The target is a HalOD1 output domain-containing protein from Natrinema, and the sequence used here may be a single domain of it. The site combines one face of a helix near the N-terminus, the proline-rich loop that follows it, and the short helical stretches beyond. It offers nonpolar side chains interspersed with acidic and hydrogen-bonding groups.

Target sequence: MDCESVIHTIVTSVSKATGKNPTEIPPLYNSIDVDALADLFGPQSTDSHHFPSDTVNFQYEGCDVTVFADGEVVVKGPE

The binder is a helical minibinder of 78 residues, which starts as: SNNEALGVSDADLERLIELYILLNKYGGLATARRRRKAAEIVAQIRKILDRVGPDVKHLDVIRIRAYAEELERRLAAQ

Predicted complex (target, then binder):
């Protein structure tokens, strides 16, 4: 899993959920710090364990987006 | 296809959208690395847009061109 693939999945999933083309959706970096999203996949610190259930959750174009450390993306909405 | 009727091959449109989506990571231009990567992606977009031509009526192409031009201006401003 890498951040570029996850970003692609987020944008395309939100595009499908909203019925908007990807070019009609504001850039993801307007809704979440993309470095913070990348930290979900980053190297673990010396005292850390990788927890596969770690997630990032945020709102994007009226959708609830949840990203899991394994690269899975769940999009719900829009309401 | 409808894309070809609007002046862009399916393959070129698919590639433009892929590159546009990558700019969701790099287009904020937050660091020198991201600026360099964004410049690379915009150059690839420009190469395709030059092949497709300036008279394209496809709305996605028009939007991508406008965004790429805006990023070109921001990258030039340093």
């Amino acid at each position: 899993m890498d951040c570029e693939s996850v970003i692609h999945t987020i944008v395309t999933s939100v595009s499908k959920a909203t019925g908007k083309n990807p070019t009609e959706i504001p850039p993801l970096y307007n809704s979440i710090d993309v470095d913070a999203l990348a930290d979900l996949f980053g190297p673990q610190s010396t005292d850390s364990h990788h927890f596969p259930s770690d997630t990032v959750n945020f709102q994007y174009e009226g959708c609830d987006v949840t990203v899991f450390a394994d690269g899975e993306v769940v999009v719900k909405g829009p309401e | 296809s409808n894309n070809e009727a609007l002046g862009v091959s399916d393959a070129d449109l698919e590639r433009l959208i892929e590159l546009y989506i990558l700019l969701n990571k790099y287009g904020g231009l937050a660091t020198a690395r991201r600026r360099r990567k964004a410049a690379e992606i915009v150059a690839q977009i420009r190469k395709i847009l030059d092949r497709v031509g300036p008279d394209v009526k496809h709305l996605d192409v028009i939007r991508i061109r406008a965004y790429a031009e805006e990023l070109e201006r921001r990258l030039a401003a340093q």

All structures and changes in binding described here come from prediction, with no measurement behind them.

In the starting model, the binder's helix 2 lies across the site. Its I21 touches target H8, V11 and P22, its N24 reaches the backbone of target L28, and its Y26 hydrogen-bonds to target E4. From helix 4, binder D60, R63 and I64 meet the target loop around T23, while binder Y67 hydrogen-bonds to target Y29. Helix 3 adds a salt bridge from binder R34 to target D35. Every mutation is in the binder, and each mutant is compared with the parent sequence, meaning the best design up to that point.

The first mutation, L22K in helix 2, is computed to be neutral. Leucine rests against target E4, whereas lysine finds no lasting partner on the target. A positive charge near a glutamate does not guarantee a salt bridge, perhaps because a flexible lysine is just as well accommodated by water. The parent sequence keeps L22.

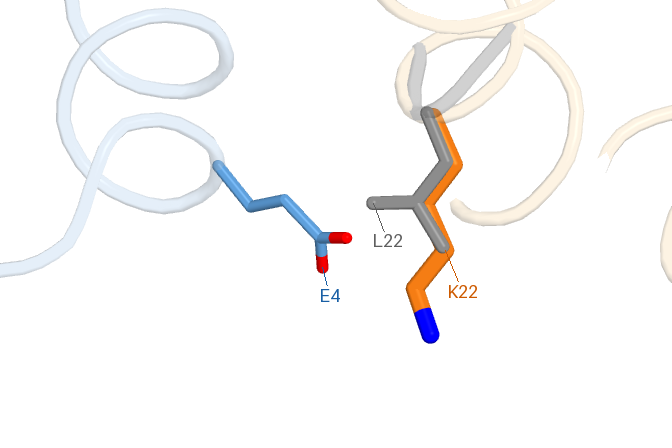
L22K beside target E4, with the old side chain in gray, the new one in orange and the target in blue. In every panel, a dashed line is a polar contact in that particular model; the discussion ignores those that don't recur across predictions.

R63L, in helix 4, is computed to be strongly unfavorable. Arginine lies against target T23 and E24 and forms a salt bridge with E24. Leucine is shorter and uncharged, so it cannot supply that pairing. The mutant has no reliable placement on the target, which leaves its contacts unknown, and R63 stays.

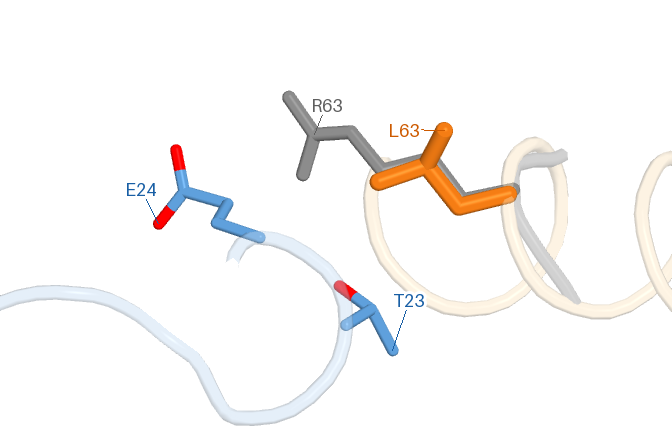
R63L laid onto the pose of the parent sequence, with target T23 and E24.

In helix 2, N24I is computed to be highly unfavorable. Asparagine fits against target V11, P27 and L28 and hydrogen-bonds to the L28 backbone. Isoleucine is similar in size, but its side chain cannot make that bond, and the modelled complex becomes uncertain. Covering a polar backbone group without giving it a partner is a likely cost.

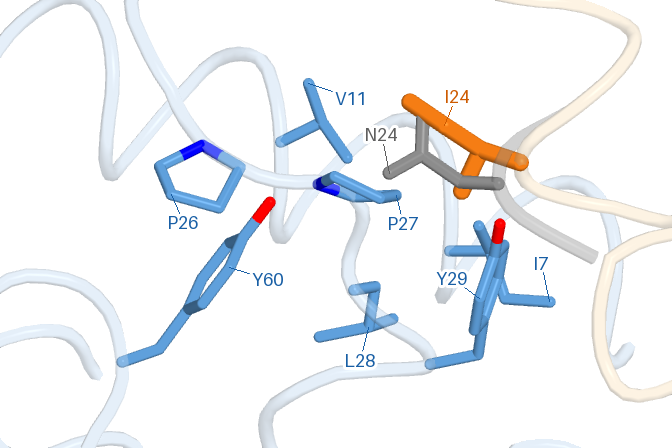
N24I among target I7, V11, P26, P27, L28, Y29 and Y60.

D60N turns an acid in helix 4 into its amide and is computed to be unfavorable. Both residues touch target N21 and T23 and hydrogen-bond to them, so the contacts do not explain the difference. Possibly the charged carboxylate is the better hydrogen-bond acceptor here.

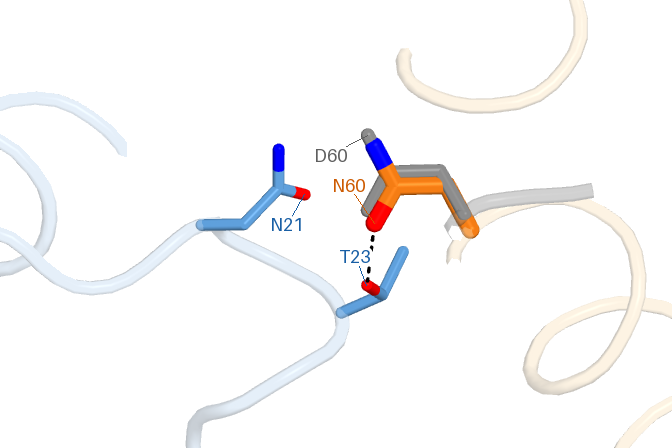
D60N with target loop residues N21 and T23.

The next mutant carries K25M in helix 2 and is computed to be favorable. Lysine touches only target I7, while methionine lies against C3, E4 and I7 on the target's first helix. Methionine keeps a long, flexible shape but carries no charge, which probably lets it settle closer to this partly nonpolar surface. K25M becomes part of the parent sequence.

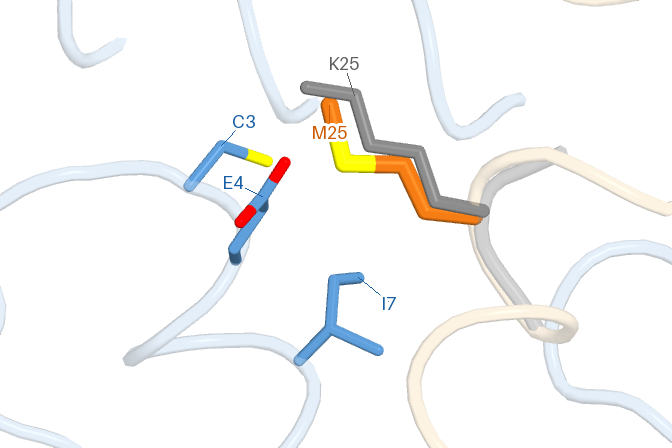
K25M with target C3, E4 and I7.

At the same position, M25F is computed to be unfavorable. Phenylalanine keeps the contacts with target C3 and I7, gives up E4, and reaches V34 and A38. Reaching new residues need not mean fitting better, and the rigid ring may follow this surface less well than methionine does. M25 is retained.

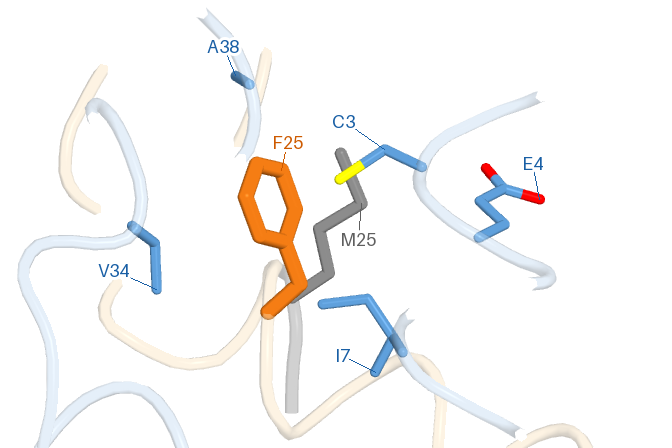
M25F with target C3, E4, I7, V34 and A38.

For L59K, in helix 4, the effect is computed to be neutral. Neither side chain makes a persistent contact with the target, although the neighboring binder residue D60 does. Adjacent residues in a helix point about 100 degrees apart, so they can have very different roles. The parent sequence is unchanged.

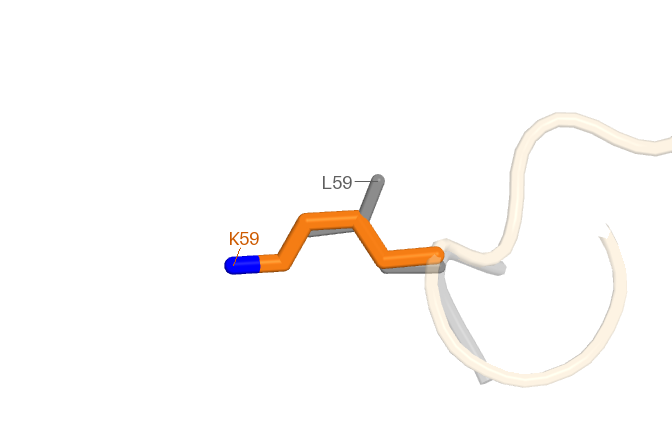
L59K, with no target residue near enough to draw.

A30K, in the loop between helices 2 and 3, is computed to make little difference. Alanine only grazes target D35, and lysine holds no steady contact at all. As with L22K, a lysine placed near an acid fails to pair with it, and the mutation is not kept.

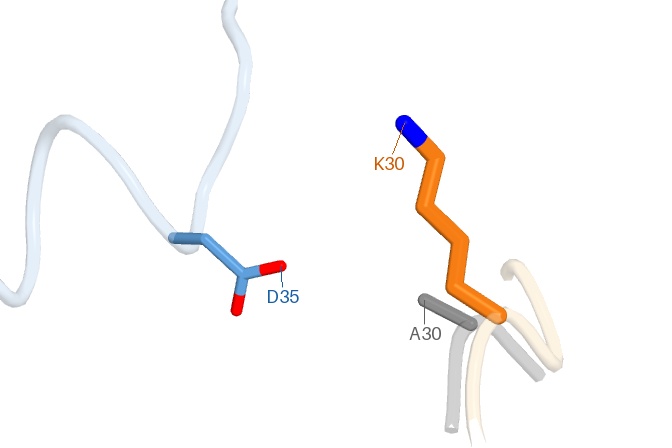
A30K near target D35.

E18R reverses a charge in helix 2 and is computed to be unfavorable. In the model of the current parent sequence, the glutamate hydrogen-bonds to target H8. Arginine still touches the histidine but loses the bond. A carboxylate can accept a hydrogen bond from the histidine ring, while arginine's side chain is a donor, which may explain the preference.

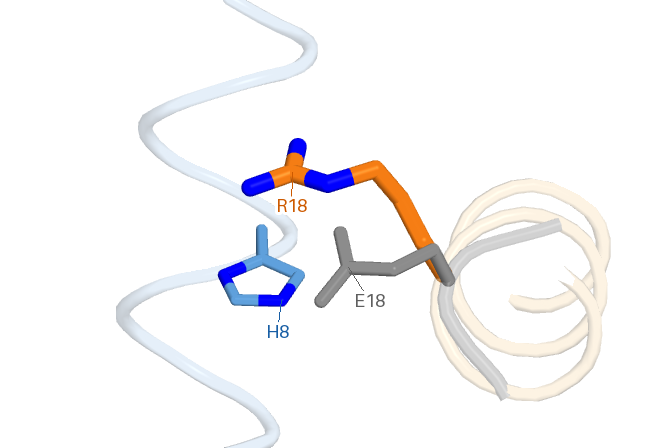
E18R beside target H8.

Placing an aromatic ring in helix 2 with L22F is computed to be unfavorable. Phenylalanine rests against target E4 just as leucine does, and elsewhere binder Y67 gains a contact with target P27. These contacts give no clear reason for the decline, though a large ring may be awkward beside an acidic side chain.

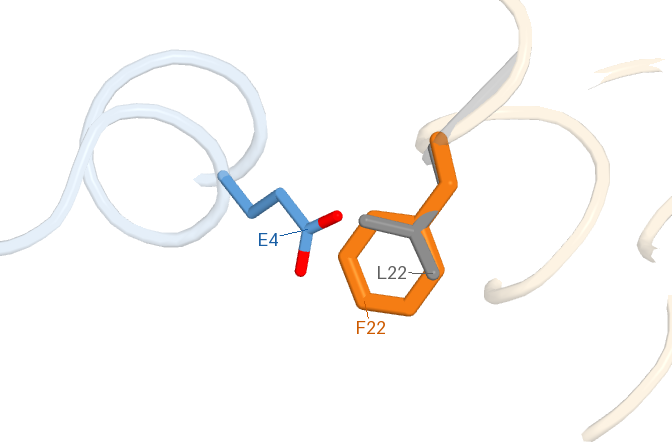
L22F beside target E4.

Y20W enlarges an aromatic residue of helix 2, and the change is computed to be unfavorable. Tyrosine lies against target P22 and T23 in the current parent sequence, and tryptophan meets the same residues. With the partners unchanged, the cause is unclear. The bulkier indole may simply fit the loop less well.

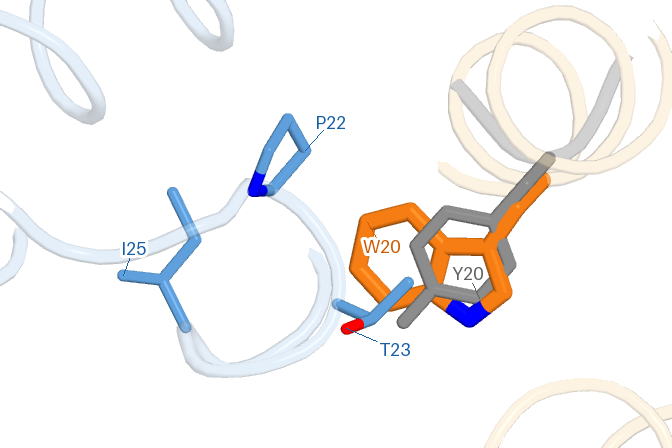
Y20W with target P22, T23 and I25.

The mutant N24W is computed to be strongly unfavorable. It removes the amide that bonds to the backbone of target L28 and sits against V11 and P27, and no trustworthy bound arrangement emerges. Isoleucine and tryptophan differ greatly in size yet fare alike, which suggests that this position needs a compact polar group aimed at the backbone.

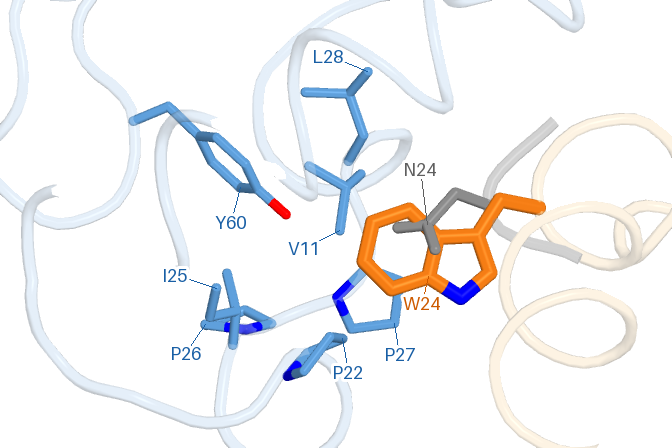
N24W among target V11, P22, I25, P26, P27, L28 and Y60.

Back in helix 4, R63H is computed to be unfavorable. Histidine stays against target T23 but loses both the packing and the salt bridge with E24. It is shorter than arginine and mostly uncharged at neutral pH, so it probably lacks the reach and the charge to engage that glutamate.

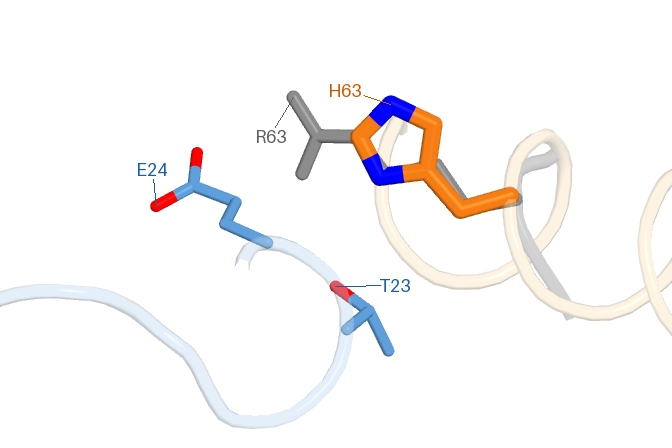
R63H with target T23 and E24.

L22V shortens a side chain in helix 2 and is computed to be unfavorable. Where leucine lies against target E4, valine only brushes it, although the backbone of binder G27 gains a hydrogen bond to target Y29. Lost packing alone is a poor explanation, since lysine loses it in the starting design without penalty. Valine and phenylalanine both favor helices less than leucine and lysine do, which may contribute.

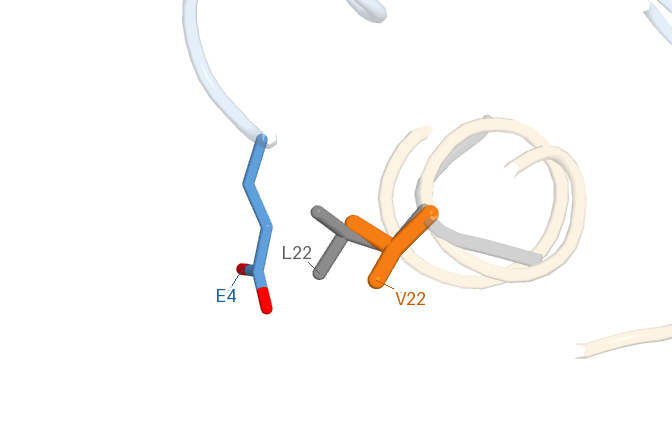
L22V beside target E4.

R63K preserves the positive charge and is computed to be unfavorable. Like histidine, lysine keeps the contact with target T23 and loses the interaction with E24. Taken with the leucine and histidine mutants, this suggests that charge alone is insufficient. The salt bridge seems to depend on arginine's length and its broad, flat guanidinium group.

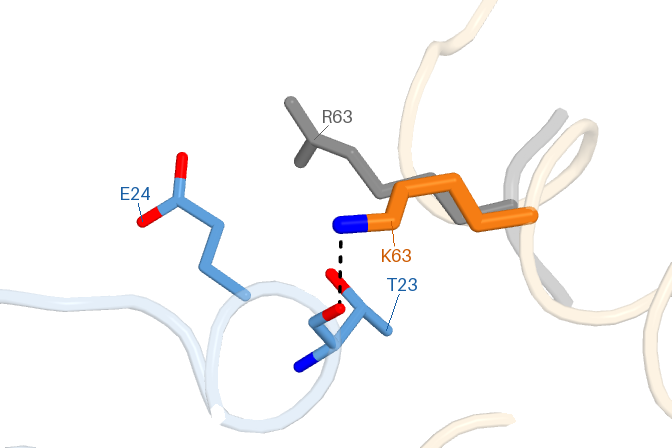
R63K with target T23 and E24.

With E18L in helix 2, the change is computed to be very unfavorable. Glutamate's hydrogen bond to target H8 disappears, and leucine hardly reaches the histidine. Both replacements of E18 lose this bond, which supports its importance. Leucine may fare worse than arginine because it also gives up most of the contact.

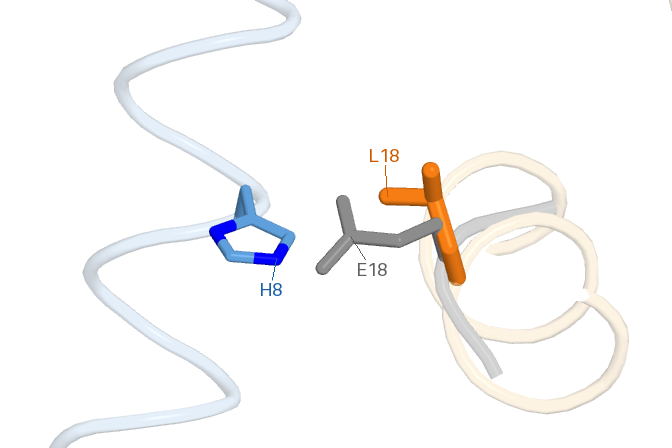
E18L beside target H8.

Trimming a helix 2 side chain to a methyl group, I21A, is computed to be strongly unfavorable. Isoleucine spans target H8, V11 and P22, where the first helix and the loop come together. The alanine mutant cannot be placed on the target with confidence. A reasonable inference is that isoleucine is a hydrophobic anchor whose space alanine cannot fill.

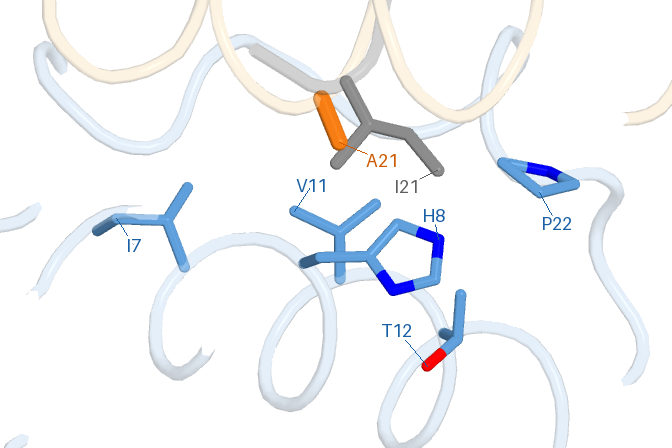
I21A among target I7, H8, V11, T12 and P22.

L23A, also in helix 2, is computed to be unfavorable. Both leucine and alanine make only glancing contact with target Y29. The mutant even gains hydrogen bonds elsewhere, from binder Y20 to the backbone of target I25 and from binder R74 to target Y29. The contacts therefore do not account for the result. Leucine may instead help support the binder's own fold.

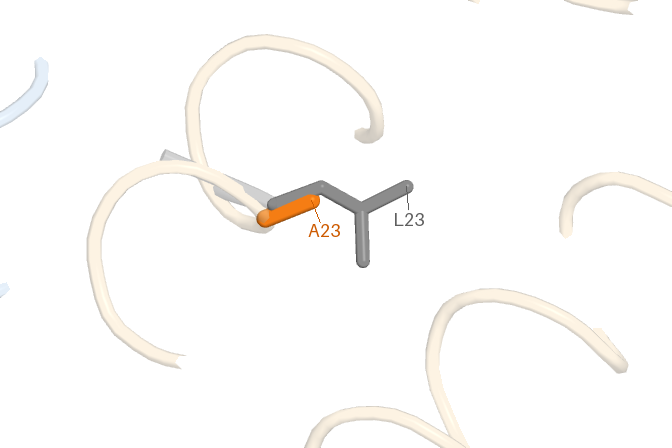
L23A, with no target residue close enough to be shown.

In helix 3, R34Q is computed to be favorable. Arginine's salt bridge with target D35 becomes a hydrogen bond from glutamine, and binder N24 loses its contact with target P27. Those changes do not obviously explain an improvement. One possibility is that the shorter, neutral side chain engages D35 at a lower cost in lost flexibility and displaced water. R34Q joins the parent sequence.

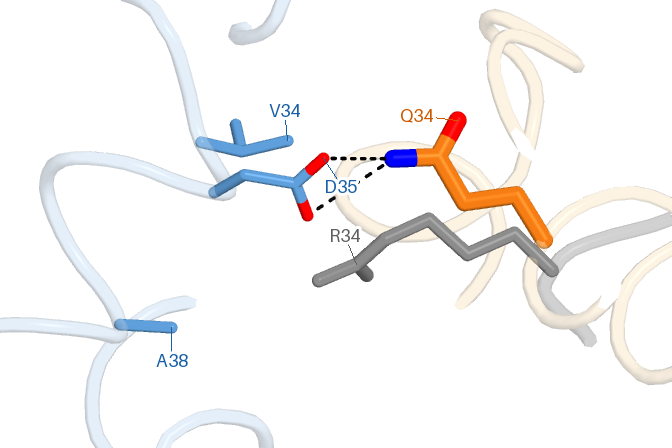
R34Q with target V34, D35 and A38.

The best design overall combines K25M and R34Q. Relative to the start it is computed to be strongly favorable, and its interface is predicted with confidence.

Final sequence: SNNEALGVSDADLERLIELYILLNMYGGLATARQRRKAAEIVAQIRKILDRVGPDVKHLDVIRIRAYAEELERRLAAQ

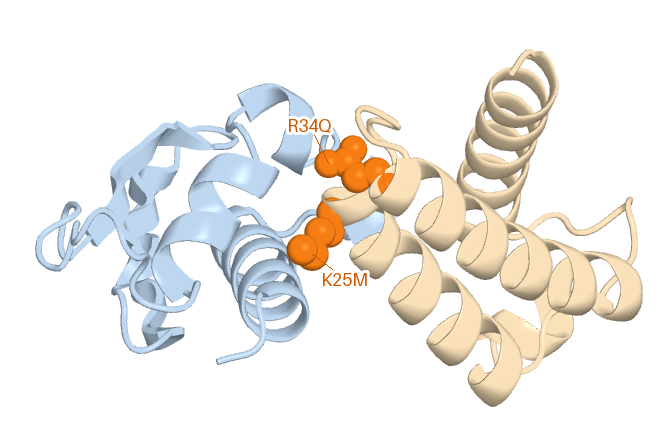
The whole final complex, with the target in pale blue, the binder in pale orange, and the side chains changed by K25M and R34Q as orange spheres.

For this target, the predictions favor an interface built on helix 2, with nonpolar packing next to well-placed hydrogen bonds. Binder position 21 calls for a substantial hydrophobic side chain, such as isoleucine, against target H8, V11 and P22. Position 24 favors asparagine for its bond to the target L28 backbone, and position 18 favors glutamate for its bond to target H8. At position 25, flexible, uncharged methionine suits target C3, E4 and I7 better than lysine or phenylalanine does.

On helix 4, the predictions favor aspartate at position 60, facing target N21 and T23, and arginine at position 63, paired with target E24. On helix 3, glutamine at position 34 is preferred to arginine opposite target D35, so each acid on the target has to be considered separately. Binder Y26, I64 and Y67 also contact the target in the model, at E4, T23 and Y29 respectively, but no mutant tests them.

The predictions argue most strongly against shrinking binder I21 or putting hydrophobic residues in place of E18, N24 or R63. They also disfavor bulkier aromatic side chains at positions 20, 22 and 25, valine at 22 and alanine at 23. Lysine at 22, 30 or 59 is tolerated but brings no predicted gain, and even conservative exchanges such as D60N and R63K are computed to be unfavorable where the binder meets the target's loop.